Scientist: How does a nanobody grip a surface where acidic, basic and greasy side chains sit close together across a helix, strands and loops? That is the problem posed by this site on a putative Se/S carrier protein-like domain-containing protein from Clostridiaceae.

The target sequence is: MQYGEGKFIIVFTSNYHAYYIEELLRRHNIDSIYKKAPRAIARSCNSAIYLSKEKDLHKALELIKQGKVPFQSVFEIHRYDKKIEYQKVLL

The starting nanobody is: QVQLQESGGGLVQPGGSLRLSCAASGFWLILYAMSWVRQAPEKGLEWVSTISSAEGKTYYKDSVKGRFTVSRDNAKNTLYLQMNSLKPEDAAQYYCAREQYIYRGDDVTYKILRGQGTQVTVSS

Predicted structure:
């Protein structure tokens, strides 16, 4: 498992919304990575927020709800020797 | 390693009550929609109830609505199914379940994460 790439991905419909949530996460001292979602789960070059801890994902989803911020989907990242799987988080 | 373990089944008379428990380890239940499903002998899996993640909205198969209640205790990371007014047709092996859609390249695979289940028997 690559610890620096996170364990969870929140995929957004707009770069503005992803950037806004990343800023809120910083204000709450939550580490995240802002970059494009993997093509396997987002074919429109969507922006995404990567998070490593369940606690951080839970807080991010609370902030999204409170701000009524649109998002597309949430995934877990699972890494094997030479394969990457994304498991959709059904909310 | 993620695991689900069901308990609380048993033998009950028609009209009786049981409370099923599902202990989760390796993940936080609050992050996922969770379901109860059941299987009678020589039948497929039948959906019973679902509780959504954050807001905890609950959904029920029509035949159990008003009799069964799904709930979650986040401090114990445990899912419950309170079953009241049990009927012979409710007899089954009950499983708590987390649906999984696994994306790998261009493929999507559907799987169900569940435990070994707990048996509910209704004598008549």

Colleague: All structures and outcomes here are computed predictions, untested by experiment. Numbering runs sequentially along each chain and follows no antibody scheme. Swaps are always in the binder, and each round is built on, and compared with, the best design so far.

Scientist: Round one makes F27R, S53F and I102D, one swap in each binding loop. F27 grazes target E54, S53 rests against target L91, and I102 against target E85. What happens?

Colleague: The set is predicted to be strongly deleterious, and no reliable bound arrangement emerges. Aspartate may be repelled by target E85, or phenylalanine may crowd L91, but their effects can't be separated.

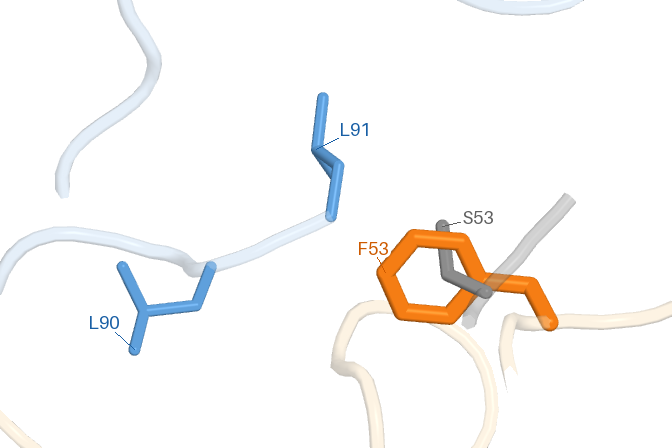
S53F is overlaid on the earlier pose near target L90 and L91, with the old side chain gray, the new one orange and target residues blue. Throughout, dashed lines are the polar contacts of just the one model drawn; the text counts only contacts that most of the models share.

Scientist: Next come W28R, L31I and D106W. In CDR1, W28 lies against target helix residues E54, K55 and H58, and L31 against E54, L57 and H58. D106 in CDR3 has no steady partner.

Colleague: This variant is inferior by the score. R28 and I31 keep only target E54, while W106 brushes target R39 and R43. Thinner packing along the helix is a plausible cause.

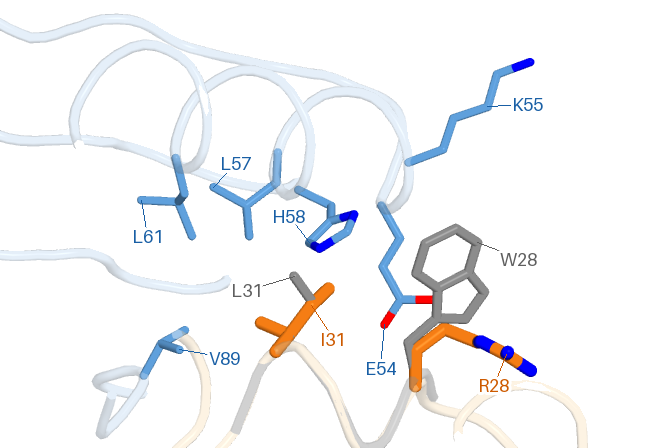
L31I and W28R are shown with target E54, K55, L57 and H58.

Scientist: What about L31H, at that helix contact, with R104Y in CDR3, where arginine forms a salt bridge to target E85?

Colleague: The calculation heavily disfavors them and cannot place the binder confidently. Polar histidine may suit the helix patch less well than leucine, though R104Y could contribute.

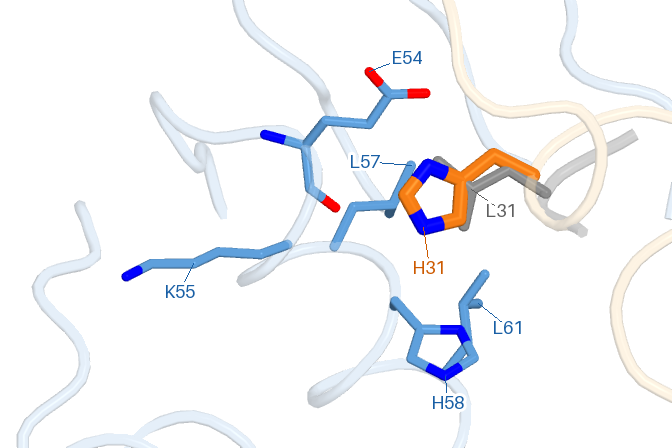
L31H is shown with target E54, L57 and H58.

Scientist: Round four tries W28M and R98K. Besides its helix packing, W28 makes a backbone hydrogen bond to target E54. R98 in CDR3 pairs with target E76 and hydrogen-bonds to Q87.

Colleague: The pair is predicted to be beneficial, and both carry forward. M28 keeps the backbone bond and the packing against target E54 and K55. K98 keeps the salt bridge but loses target Q87. These contacts don't explain the gain.

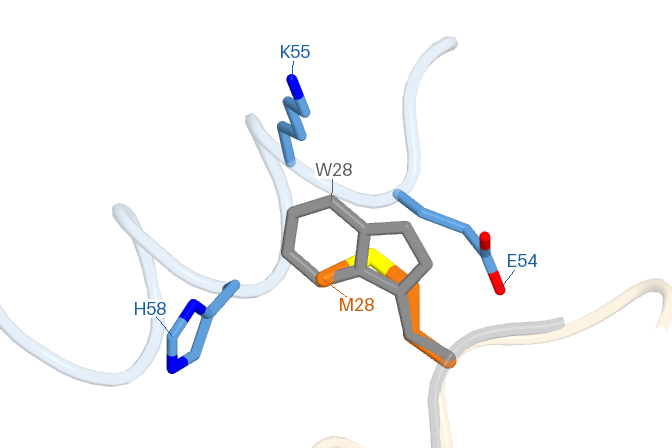
W28M is shown with target E54, K55 and H58.

Scientist: Then M28V, Y101K and Y103M? M28 sits on the helix. In CDR3, Y101 covers target L90 and Y103 meets target I41, F75 and Y86, while their backbones bond to those of target K88 and Y86, respectively.

Colleague: Together they are predicted to be very harmful, leaving no dependable pose. The rings probably bury hydrophobic surface and steady the backbone pairing, which flexible chains may do poorly.

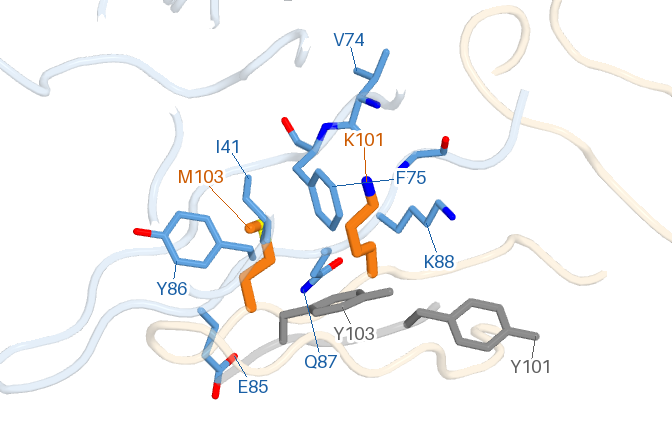
Y103M and Y101K are overlaid on the earlier pose near target I41, F75, Y86 and K88.

Scientist: Round six combines I30N, L31Y and S52I. I30 touches target H58, L31 lies beside it on the helix, and S52 in CDR2 just reaches target L91.

Colleague: By the score it is far inferior, and the binder's placement is uncertain. Tyrosine may be too large for leucine's space, and asparagine gives up a nonpolar contact.

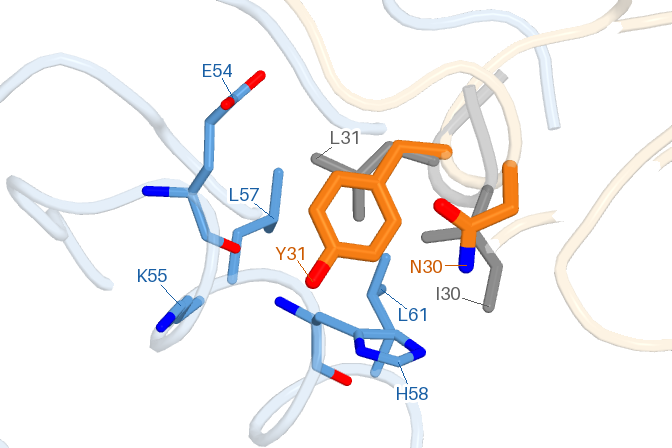
L31Y and I30N are overlaid on the earlier pose near target E54, L57 and H58.

Scientist: How do I30V, K98R and Y101E fare? The outgoing side chains meet target H58, E76 and L90, respectively.

Colleague: They are disfavored by the calculation. V30 still touches target H58, but R98 only skims E76 and Q87. E101 keeps its backbone bond and leans on target K88 instead of L90. Uncovering that leucine or losing the salt bridge could account for it.

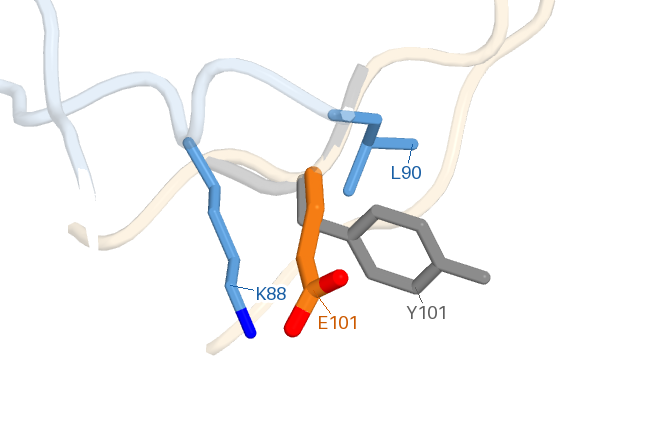
Y101E is shown with target K88 and L90.

Scientist: Round eight makes L31M and Y32M in CDR1. L31 sits against the helix, while Y32 hydrogen-bonds to target E76 and touches V89.

Colleague: The prediction is strongly deleterious, with no credible docking. Methionine cannot replace tyrosine's hydroxyl and differs from leucine in shape, so hydrophobicity alone seems insufficient for this pair.

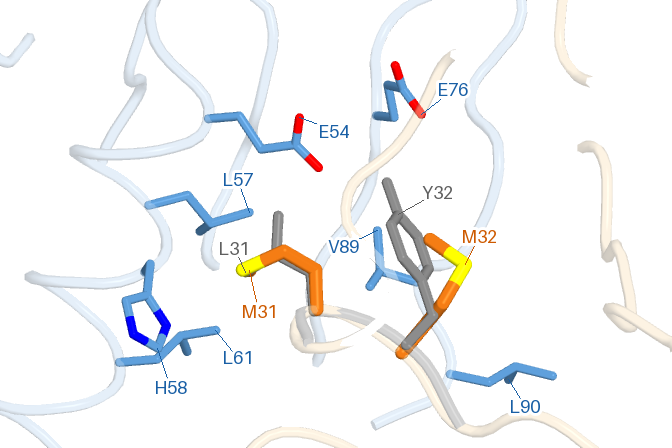
L31M and Y32M are shown with target L57, H58, E76 and V89.

Scientist: And L31S, S53Y and Q100T? That changes the helix-facing leucine, the serine by target L91 and the CDR3 glutamine bonded to target Q87.

Colleague: These are heavily disfavored by the calculation. S31 makes only glancing contacts, Y53 reaches target L61 and L91, and T100 bonds to the backbone of target K88. Binder Y32 gains a bond to target E54, A33 gains target L91, and R104 escapes the like charge of target K83. Perhaps none of that repays the lost leucine packing.

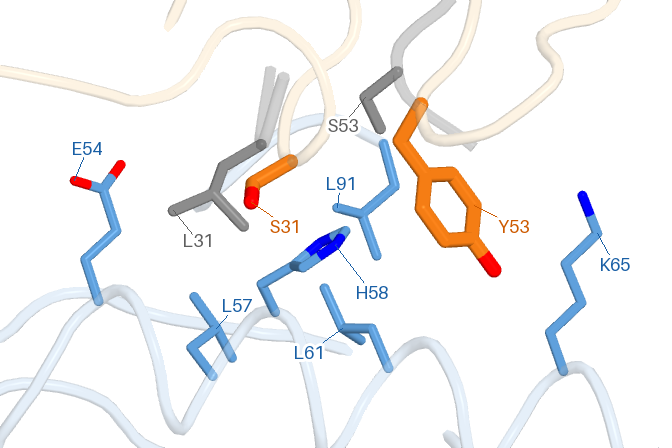
L31S and S53Y are shown with target H58, L61 and L91.

Scientist: Round ten has I30P, E55D and Y101E. I30 contacts target H58, the binder's E55 in CDR2 lies against target K65, and Y101 covers target L90.

Colleague: The combination is predicted to be harmful. P30 and D55 scarcely reach their partners, and E101 again leaves target L90 for K88. Those losses apparently outweigh new packing of binder M28 against target H58 and binder A54 against target L91.

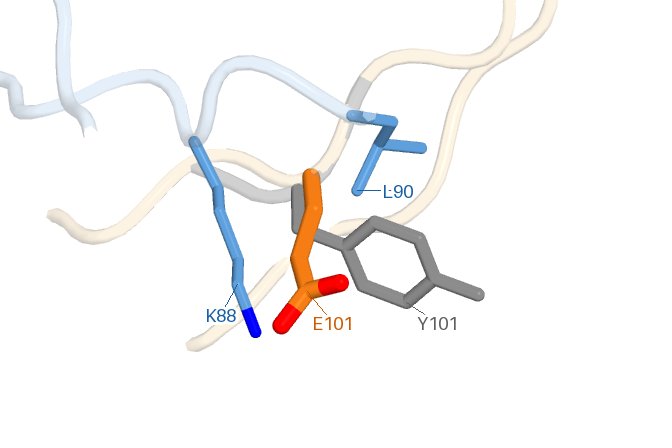
Y101E is shown beside target K88 and L90.

Scientist: What of I30V with Y32R? I30 rests on target H58, and Y32 engages target E76 and V89.

Colleague: This design is superior by the score and becomes the best design so far. R32 forms salt bridges to both target E54 and E76 while still touching V89. V30 keeps target H58, which M28 now meets too. A long cation spanning two carboxylates is the likely benefit, although the valine's share isn't isolated.

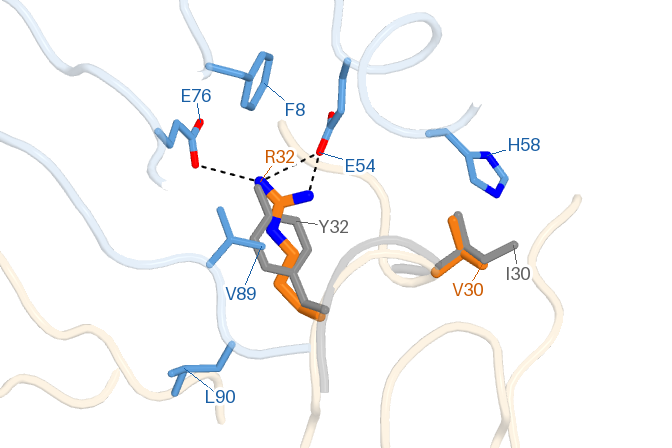
Y32R and I30V are shown with target E54, H58, E76 and V89.

Scientist: Round twelve brings L31Q, Y103E and G105E. L31 faces the helix, Y103 nestles among target I41, F75 and Y86, and G105 in CDR3 grazes target A40.

Colleague: They are predicted to be severely deleterious, and no trustworthy complex results. Putting polar or charged groups against two largely nonpolar patches is probably costly.

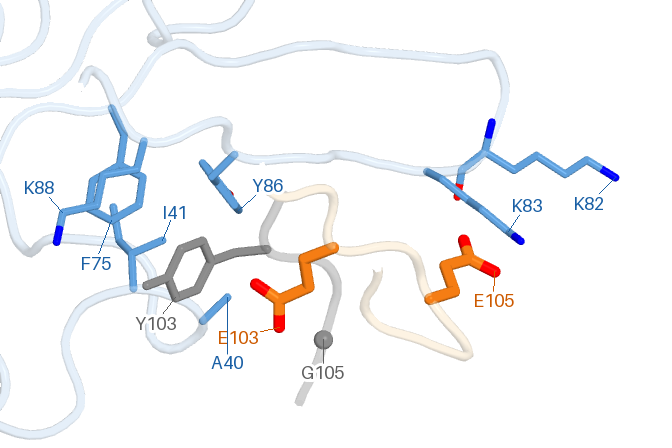
Y103E and G105E are overlaid on the earlier pose near target A40, I41, F75 and Y86.

Scientist: Next are R32L and Q100R. R32 bridges the two target glutamates, and Q100 touches and hydrogen-bonds to target Q87.

Colleague: The calculation strongly disfavors the pair and finds no convincing pose. Leucine cannot form either salt bridge, a likely cost, though the longer, charged residue at 100 may also interfere.

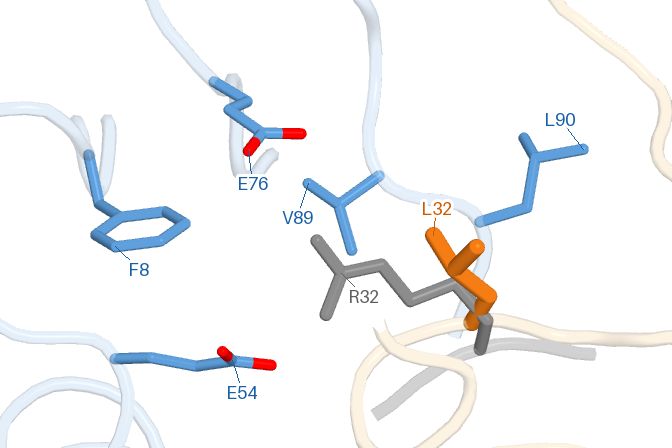
R32L is shown with target E54, E76 and V89.

Scientist: What about M28K, A33W and D106Q? M28 contacts target E54 and H58, A33 in CDR1 pairs backbone to backbone with target L90, and D106 now has a salt bridge to target R43.

Colleague: That variant is far inferior by the score, with its binding geometry unresolved. Tryptophan may be too bulky to let the backbones meet, and glutamine lacks the charge to pair with target R43.

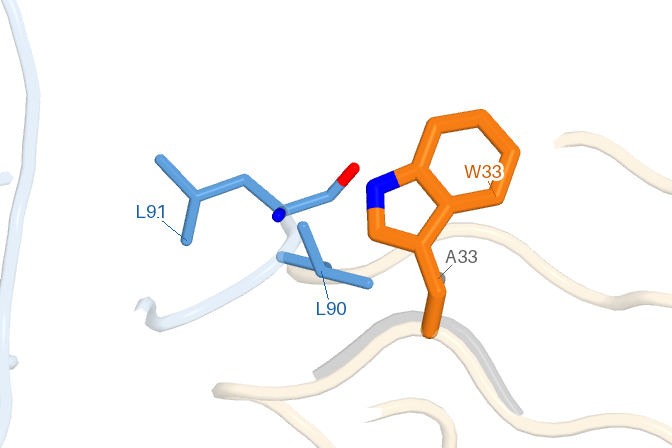
A33W is overlaid on the earlier pose near target L90 and L91.

Scientist: Round fifteen makes S53G, A54L and R104V. In CDR2, S53 touches target L91 and A54 has no lasting contact. R104 lies against target K83 and E85.

Colleague: The trio is predicted to be helpful, and all three are kept. Binder L54 takes over the packing against target L91, which G53 hardly reaches, and V104 retains target K83 and E85. The gain may come from the leucines meeting, from removing a positive charge near target K83, or both.

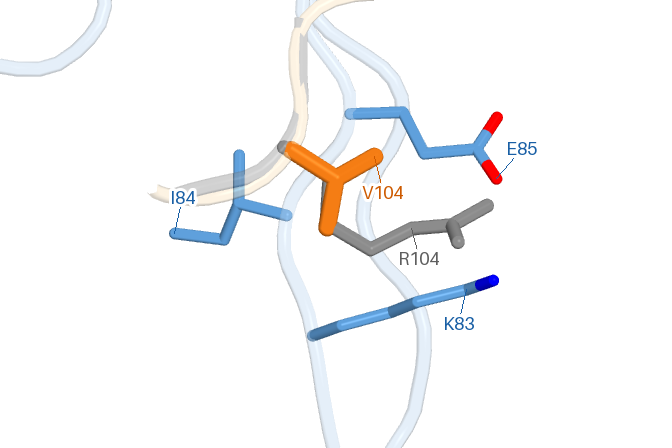
R104V is shown with target K83, I84 and E85.

Scientist: Then R32Y and A33N? R32 holds target E54 and E76, and A33 has its backbone bond to target L90.

Colleague: By the score they are much inferior. Y32 hydrogen-bonds to target E76, and N33 keeps the backbone bond while touching target L90 and L91. Binder K98 gains a salt bridge to target E76, and Y103 contacts target K88. Even so, losing arginine's double bridge seems to matter more.

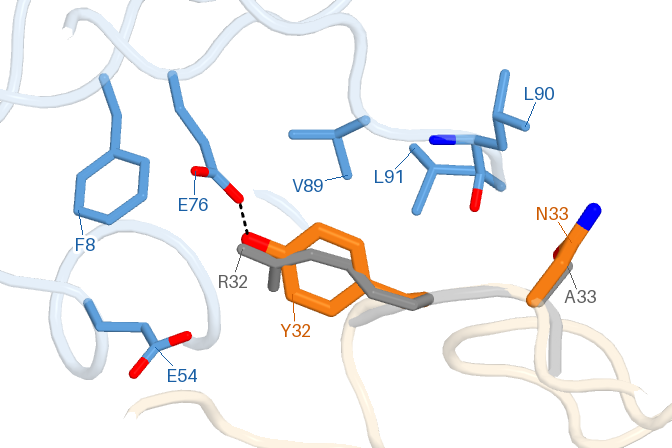
R32Y and A33N are shown with target E54, E76, L90 and L91.

Scientist: Round seventeen pairs R32L with L54E, replacing the arginine between the target glutamates and the leucine against target L91.

Colleague: This is predicted to be very harmful, and the binder has no well-defined placement. The chemistry looks mismatched twice, with a hydrocarbon facing acids and an acid facing a hydrocarbon.

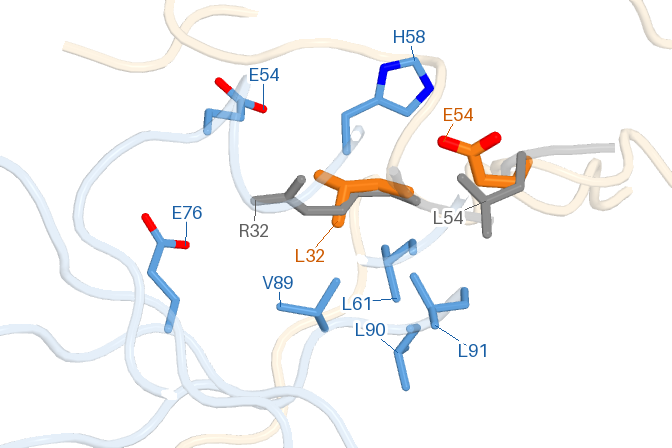
Binder swaps R32L and L54E are shown with target E54, E76 and L91.

Scientist: And R32Y, L54R and V104R? R32 pairs with target E54 and E76, L54 covers target L91, and V104 rests on target K83 and E85.

Colleague: The calculation disfavors them by a wide margin. Y32 hydrogen-bonds to both glutamates, and A33 gains packing against target L90. R54 merely brushes target K65, F71 and L91, while binder E55 loses its salt bridge to K65. R104 pairs with target E85 but sits near the positive K83. Neutral bonds may be poor substitutes for salt bridges, and either new arginine could add to the cost.

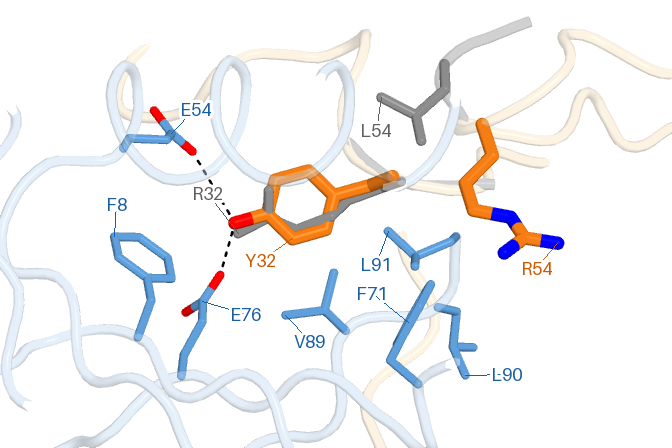
R32Y and L54R are shown with target E54, F71, E76 and L91.

Scientist: Which design is best overall?

Colleague: The one from round fifteen, carrying W28M, I30V, Y32R, S53G, A54L, R98K and R104V. It is far superior to the start by the score, and its interface is predicted with confidence.

Its sequence is: QVQLQESGGGLVQPGGSLRLSCAASGFMLVLRAMSWVRQAPEKGLEWVSTISGLEGKTYYKDSVKGRFTVSRDNAKNTLYLQMNSLKPEDAAQYYCAKEQYIYVGDDVTYKILRGQGTQVTVSS

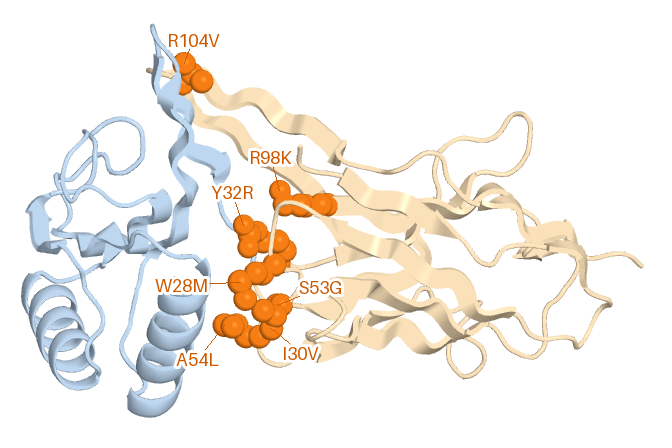
The whole final complex is shown with the target pale blue, the binder pale orange and side chains that differ from the start as orange spheres.

Scientist: So what does this target want from a binder?

Colleague: Every round changes several residues, so single-position lessons are inferences. In CDR1, the predictions favor arginine at 32, spanning target E54 and E76, with nonpolar M28, V30 and L31 along the helix and a small alanine at 33 pairing with the backbone of target L90. In CDR2, they favor leucine at 54 against target L91 and glutamate at 55 reaching target K65. In CDR3, they favor tyrosines at 101 and 103, whose backbones pair with the target strand while their rings cover L90 and the patch of I41, F75 and Y86. Uncharged I102 and V104 sit against target E85, with V104 also touching K83.

The predictions disfavor every variant that replaces binder L31, even with isoleucine or methionine, or either of those tyrosines. They also argue against giving up R32, enlarging A33 or putting a charge at binder position 54. Extra contacts elsewhere do not appear to compensate when that core of paired charges and fitted nonpolar side chains is disturbed.